Researcher: The target is a bacterial PDZ domain-containing protein: MLVACTGPLSFLAASPKRGTIGAILAQTPDGRLYVREAPEGLGAARAGVQPGDEILLIDGRDVRQLSTEAVHRALAGSVGSPVKLTLVRGNSIVRVTVWRTEPVRAGTRPP

The starting nanobody, numbered sequentially along its chain, is: EVQLVESGGGVVQPGGSLRLSCVASRIPSKNGFMAWYRQTPGNQRDWLATILYEDDIFYADSVKGRFTVSRDNAKNTVYLQMNSLRPEDTALYYCRDPQTDYWGQGTLVTVSS

Folding the sequences together gives this model.
């Protein structure tokens, strides 16, 4: 973002910030997507997503029919926007709406 | 072991419409997940749309506004209404429960003048 010419607080008038669900994910070789961590205070944890959940659908899209890049695009969106996840937790289906939050900076990634 | 059977494929002109059906071989459980996919020769399958048991419906951008999913619970049938068809919609169409690993035979849609 190159907005050096705008005033110090004009970022509020800029394009909406990109958000994420606030989860650390792992993908298996067969394309299944699992939640490794859901740090407190971020969208996924607030929605009740738990470590060990498998993400089956993202806004109804079959995760195993998506490339890794497409998964990231499907999870990204404007901060404060919702994404619907369908999770497999043990033998149960759990459906949650996750409100996207600001991404964690690379040097401050949660444990 | 729910088996899903696709039907309703055929040959249509560009700009035409066609309705596909997806019928469960036995009554679906409380889940009711159904998704539509298509595959062109030599390519991977593409996801098109999903309907969840509470009638939440999602569409791929490529078909949004042209395709509509509906459900008739009394008939255990999910429909894909395809409008404004284009030659690039020519494909083998499948319905499937995303929780399973199995694919049916599909139903062929050909859009040609």
């Amino acid at each position: 973002m190159l907005v050096a010419c705008t005033g110090p607080l004009s970022f509020l008038a800029a394009s909406p910030k990109r958000g994420t669900i606030g989860a650390i994910l792992a993908q298996t070789p067969d394309g299944r997507l699992y939640v490794r961590e859901a740090p407190e205070g971020l969208g996924a944890a607030r929605a009740g997503v738990q470590p060990g959940d498998e993400i089956l659908l993202i806004d109804g899209r079959d995760v195993r029919q998506l490339s890794t890049e497409a998964v990231h695009r499907a999870l990204a969106g404007s901060v404060g926007s919702p994404v619907k996840l369908t999770l497999v937790r043990g033998n149960s289906i759990v459906r949650v709406t996750v409100w996207r939050t600001e991404p964690v900076r690379a040097g401050t990634r949660p444990p | 072991e729910v088996q899903l059977v696709e039907s309703g494929g055929g040959v249509v002109q560009p700009g035409g419409s066609l309705r596909l059906s997806c019928v469960a071989s036995r009554i679906p459980s409380k889940n009711g997940f159904m998704a539509w996919y298509r595959q062109t020769p030599g390519n991977q399958r593409d996801w098109l749309a999903t309907i969840l048991y509470e009638d939440d419906i999602f569409y791929a951008d490529s078909v949004k506004g042209r395709f509509t999913v509906s459900r008739d619970n009394a008939k255990n049938t999910v429909y894909l209404q395809m409008n404004s068809l284009r030659p690039e919609d020519t494909a083998l169409y499948y319905c499937r429960d995303p929780q399973t690993d199995y694919w049916g035979q599909g139903t062929l849609v050909t859009v040609s003048s």

Modeller: All structures and outcomes here are computed predictions, and none has been tested experimentally.

Researcher: The first trial is F33D, in CDR1. What happens?

Modeller: It is predicted to bind far worse than its parent, the starting design. The binder's Phe33 rests on the target's Leu56, Leu57 and Thr86, a largely nonpolar strand surface. The variant has no reliable pose, so its contacts are unknown, but a small, charged aspartate probably covers that surface poorly.

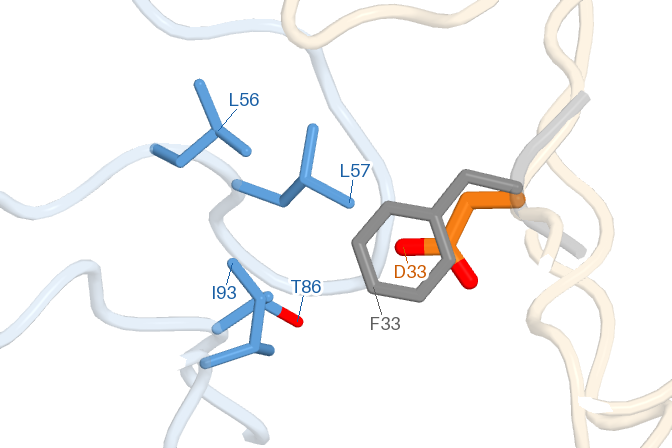
F33D is overlaid on the parent's pose near target Leu56, Leu57, Thr86 and Ile93, with the old side chain gray, the new one orange and target residues blue. Throughout, dashed lines are the polar contacts of just the one model drawn; the text counts only contacts that most of the models share.

Researcher: What about F33Q together with F58Q, in CDR2?

Modeller: The pair is computed to be strongly unfavorable. Both rings go, including Phe58, which lies against the target's Asp59, Gly60 and Lys84. The variant cannot be placed with confidence. Flexible, polar glutamines may be poor substitutes for flat packing surfaces, though neither change is isolated.

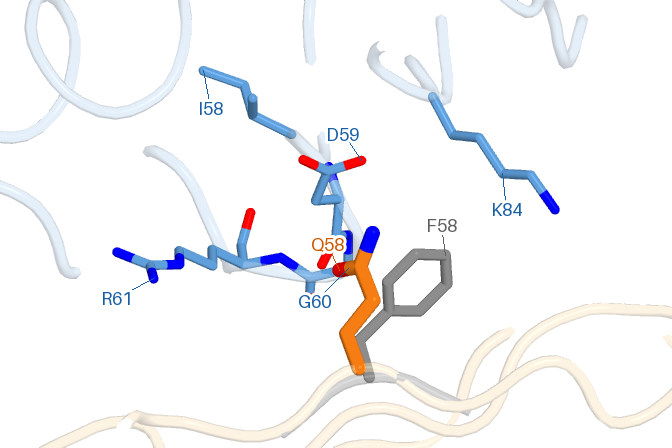
F58Q is laid onto the parent's pose beside target Asp59, Gly60 and Lys84.

Researcher: And D56I with F58Y, both in CDR2?

Modeller: This variant is predicted to bind much worse. Isoleucine cannot keep the salt bridges from binder Asp56 to target Lys84 and Arg95, while tyrosine adds a hydroxyl to the ring beside target Gly60. Either could be costly, and there is no dependable pose to tell them apart.

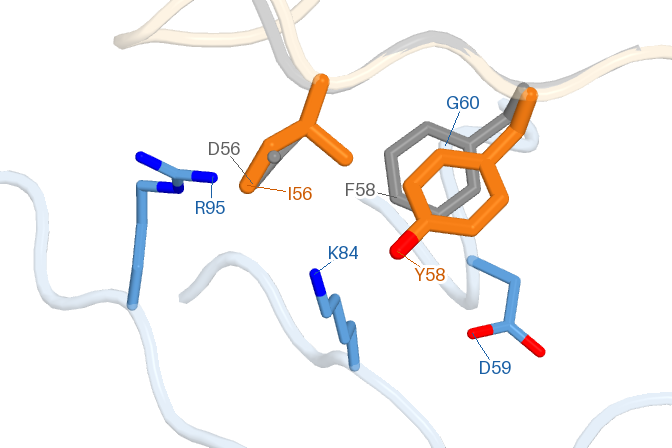
F58Y and D56I appear on the parent's pose with target Asp59, Gly60, Lys84 and Arg95.

Researcher: How do N31I in CDR1 and P98L in CDR3 fare?

Modeller: They are computed to be highly unfavorable. In the parent, Asn31 only grazes target Ile93, and Pro98 sits against target Leu57. Leucine may be too long for that spot, but the variant's placement is uncertain and N31I could also be responsible.

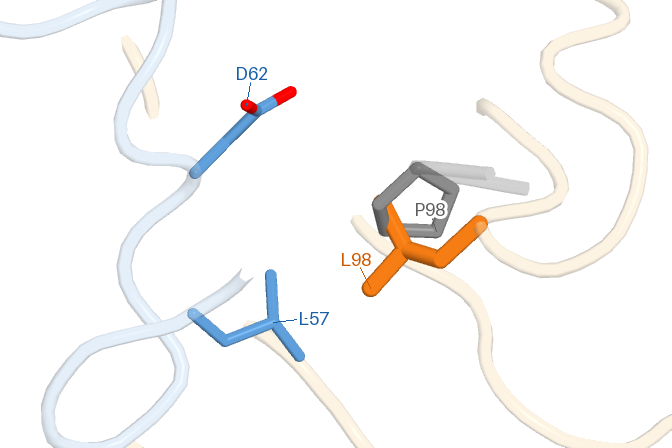
P98L is superimposed on the parent's pose near target Leu57 and Asp62.

Researcher: What comes of F58I with D101N, in CDR3?

Modeller: Predicted binding is far worse, so the starting design remains the parent. Isoleucine replaces the ring lying on target Asp59 and Gly60, and asparagine removes the charge that pairs binder Asp101 with target Arg64. No trustworthy pose emerges to show which matters more.

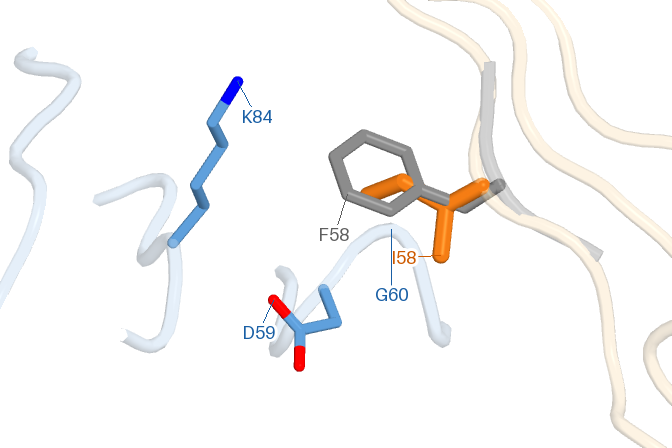
F58I is placed on the parent's pose beside target Asp59, Gly60 and Lys84.

Researcher: The next trial combines P98V and Q99I in CDR3. What is the result?

Modeller: It is predicted to bind far better and becomes the parent. Where Pro98 touched target Leu57, Val98 makes a backbone hydrogen bond to target Arg64. Ile99, like the glutamine before it, only brushes target Leu56 and Ile93. Binder Arg96 now packs against target Asp62 and Gln65, and binder Asp56 against target Arg95, while binder Asp101 loses its salt bridge. The loop may seat better, with isoleucine suiting its nonpolar neighbors, but this trial cannot divide the credit.

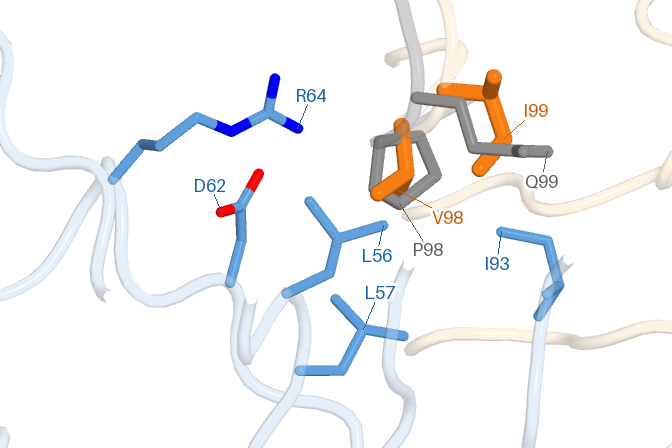
P98V and Q99I are shown with target Leu56, Leu57, Asp62, Arg64 and Ile93.

Researcher: On that parent, what do L52Y and D56G do in CDR2?

Modeller: Together they are computed to be very unfavorable, with no reliable pose. The parent's Leu52 lies against target Leu57 and Arg95, and its Asp56 forms a salt bridge with that arginine. Tyrosine may crowd the site, while glycine gives up the charge and may loosen the loop.

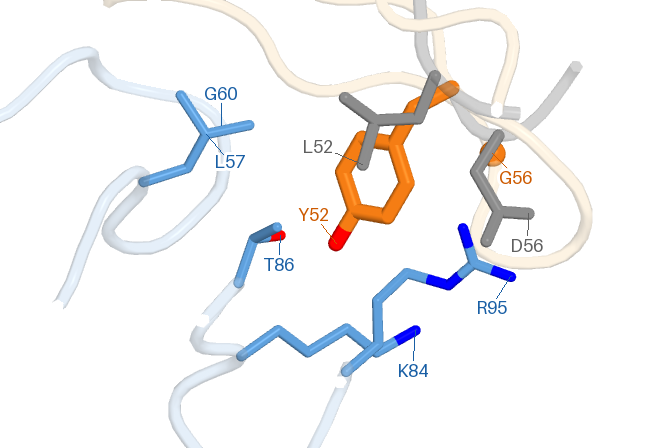
L52Y and D56G are drawn with target Leu57, Lys84, Thr86 and Arg95.

Researcher: What about F33D again, now with L52D?

Modeller: This combination is predicted to bind better, and both changes carry forward. Phe33, which in this parent contacts target Thr86 and Ile93, becomes an aspartate that touches target Leu57 and forms a salt bridge with Arg95. Asp52 trades leucine's packing for a salt bridge to target Lys84. Binder Tyr53 and Glu54 also engage that lysine, and binder Tyr37 gains a hydrogen bond to target Gln65, although binder Asp56 lets go of Arg95.

F33D alone is strongly unfavorable in the starting design, so its effect appears to depend on L52D, the altered CDR3, or both.

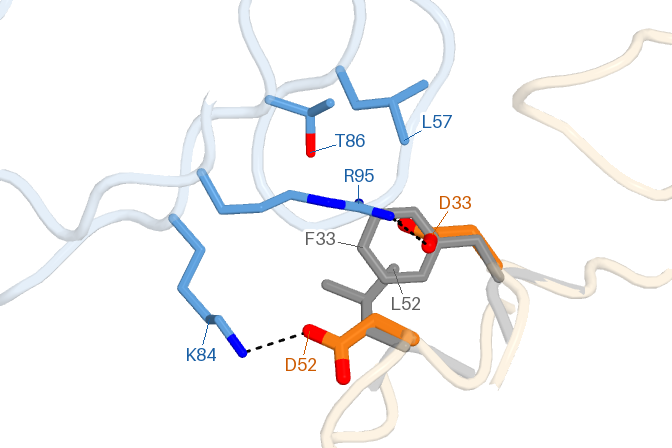
F33D and L52D are shown near target Leu57, Lys84, Thr86 and Arg95, with the old binder laid onto the new pose.

Researcher: How does F58M fare alongside R96Q, in CDR3?

Modeller: The variant is predicted to bind much worse. Met58 keeps the ring's contact with target Asp59 and adds Gly60, but Gln96 offers target Asp62 only a hydrogen bond where arginine made a salt bridge. Despite some gains elsewhere, the recently acquired contacts of binder Tyr37, Tyr53 and Glu54 disappear. Lost charge pairing may outweigh any relief from removing a positive charge near target Arg64.

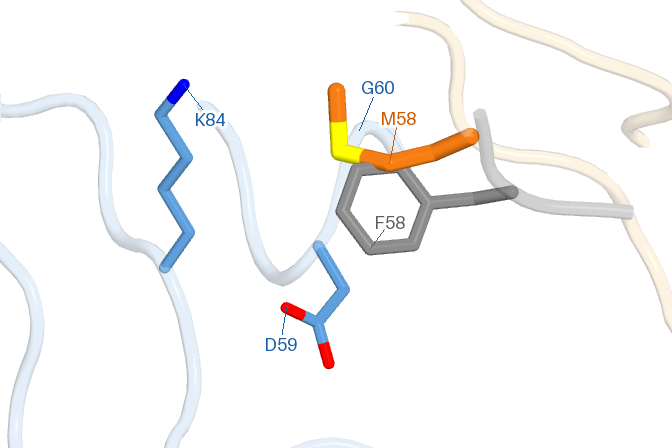
F58M is shown beside target Asp59, Gly60 and Lys84.

Researcher: And D52G with F58L?

Modeller: That pair is computed to be strongly unfavorable. Glycine removes the acid facing target Lys84, and leucine replaces the ring against target Asp59. Both charge and shape may suffer, but the pose is too uncertain to describe new contacts.

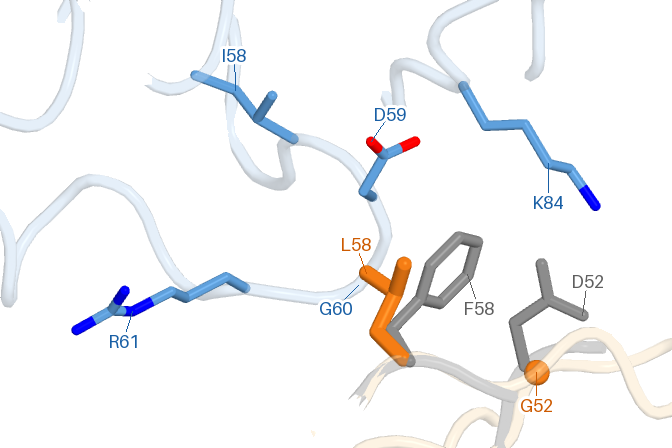
F58L and D52G are overlaid on the parent's pose near target Asp59, Gly60 and Lys84.

Researcher: What happens with D33E in CDR1 and E54W in CDR2?

Modeller: Binding is predicted to be far worse. Glu33 keeps the salt bridge to target Arg95 and adds a hydrogen bond to Thr86. Trp54 lies against target Lys84 and Arg95, giving up glutamate's salt bridge to the lysine. The pose shifts, and binder Tyr53 also leaves Lys84. The added contacts may not repay the lost charge pair and the displacement.

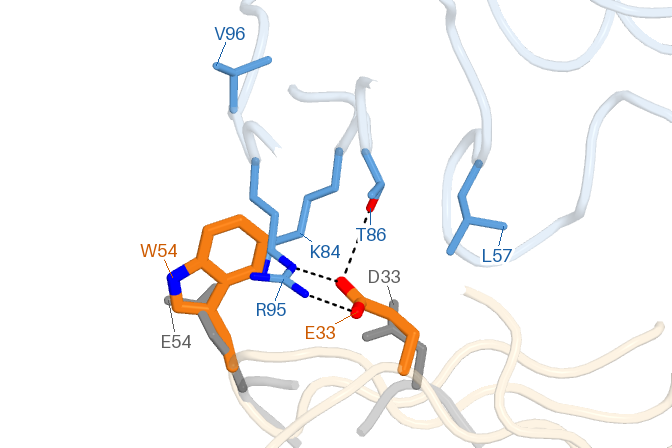
D33E and E54W are drawn with target Leu57, Lys84, Thr86 and Arg95.

Researcher: What does Y53P, in CDR2, do alone?

Modeller: It is computed to be favorable and gives the new parent. Tyr53 contacts target Lys84 and Arg95, whereas proline keeps only Arg95. However, binder Trp47 and Phe58 gain packing against target Gly60, and binder Asp56 against Lys84. A smaller residue may let the neighboring surface settle closer.

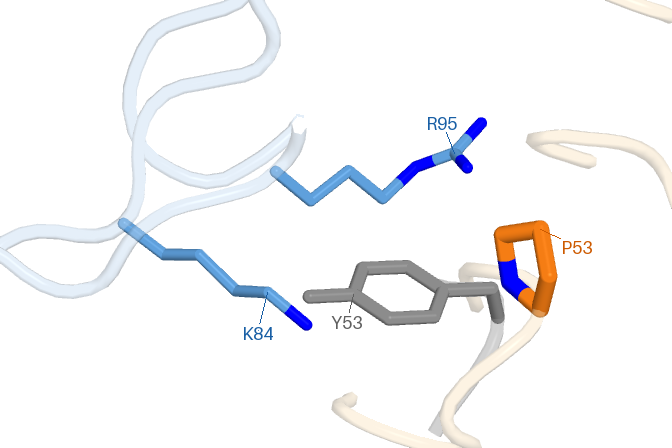
Y53P is shown with target Lys84 and Arg95.

Researcher: And P53A at the same position?

Modeller: Predicted binding is about the same, so the parent keeps proline. Alanine scarcely reaches target Arg95, which suggests that proline's packing and rigidity matter less than removing the bulky tyrosine.

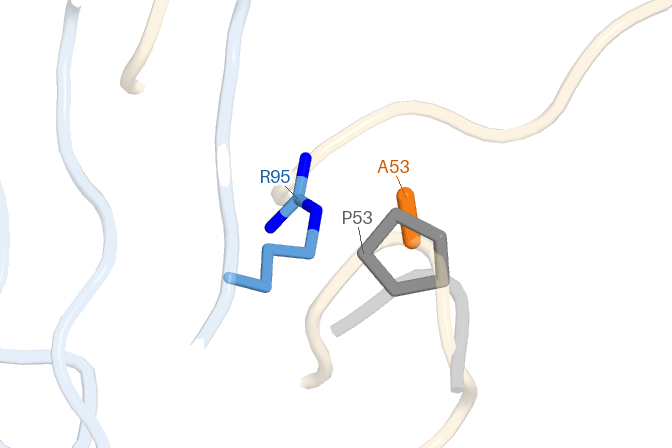
P53A is shown beside target Arg95.

Researcher: How does D56I fare by itself?

Modeller: It is predicted to bind far worse. The parent's Asp56 both packs against target Lys84 and forms a salt bridge with it, while isoleucine makes only glancing contact. This single change points to a need for the acid, even with other binder acids around that lysine.

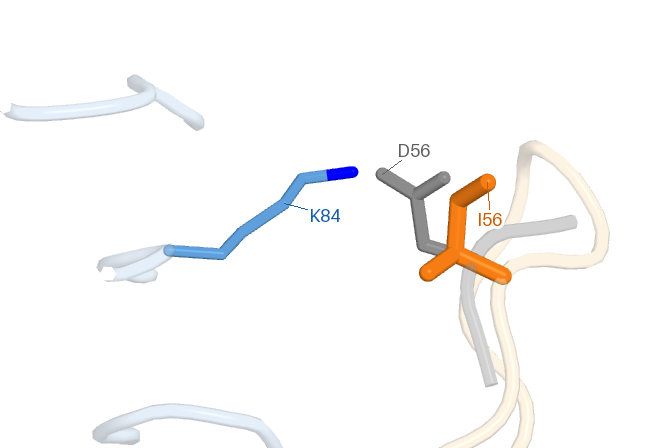
D56I is shown next to target Lys84.

Researcher: What about T50P, in CDR2?

Modeller: The change is computed to be highly unfavorable. Binder Thr50 hydrogen-bonds to the backbone of target Gly60. Proline still touches that glycine but has no hydroxyl for the bond. Binder Trp47 and Phe58 lose their packing on Gly60, and Asp56 its packing on target Lys84, so proline may also distort the surrounding backbone.

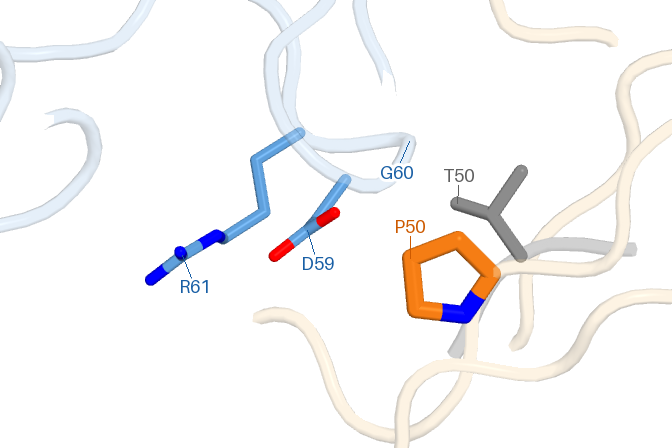
T50P is drawn with target Asp59, Gly60 and Arg61.

Researcher: And V98P, restoring the original CDR3 residue?

Modeller: It is computed to be roughly neutral, and valine stays. In this parent Val98 rests on target Leu57 and Asp62. Proline keeps Leu57 and makes a backbone hydrogen bond to target Arg64, while binder Asp33 loses its Leu57 contact. Valine is thus dispensable here, hinting that Q99I supplies the earlier gain, though the surroundings have since changed.

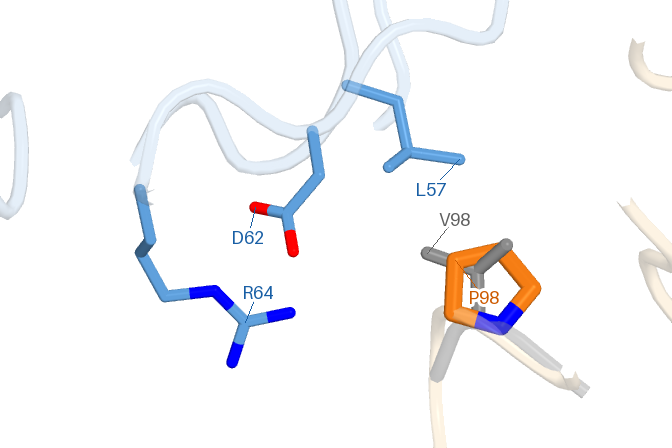
V98P is shown with target Leu57, Asp62 and Arg64.

Researcher: Which design is best overall?

Modeller: The one carrying F33D, L52D, Y53P, P98V and Q99I. It has a confidently modelled interface and is predicted to bind far better than the start: EVQLVESGGGVVQPGGSLRLSCVASRIPSKNGDMAWYRQTPGNQRDWLATIDPEDDIFYADSVKGRFTVSRDNAKNTVYLQMNSLRPEDTALYYCRDVITDYWGQGTLVTVSS

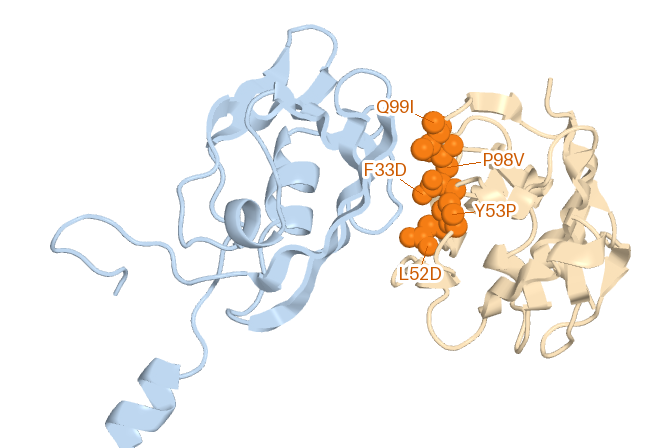
The whole final complex shows the target in pale blue and the binder in pale orange, with side chains that differ from the start as orange spheres.

Researcher: So what does this target want from a binder?

Modeller: The predictions favor acids facing its basic strand residues: binder Asp33 for target Arg95, and binder Asp52, Glu54 and Asp56 around target Lys84. Asp56 has the clearest individual support, while Asp33 is favorable only in combination with other changes.

At the target's Gly60 loop, they favor the binder's hydrogen-bonding Thr50, flanked by aromatic Trp47 and Phe58. Every replacement of Phe58 fares poorly, although always with a second change. Binder Arg96 supplies a positive partner for target Asp62 and, with Tyr37, hydrogen-bonds to target Gln65. Nonpolar CDR3 residues complete the interface: valine or proline at 98 against target Leu57, and isoleucine at 99, which now packs against target Leu56 and Ile93. Binder position 53 prefers something small, either proline or alanine.

The predictions argue against proline at binder position 50 and against trading the CDR2 acids for hydrophobic residues or glycine. More tentatively, they also disfavor losing the ring at 58 or the charge at 96.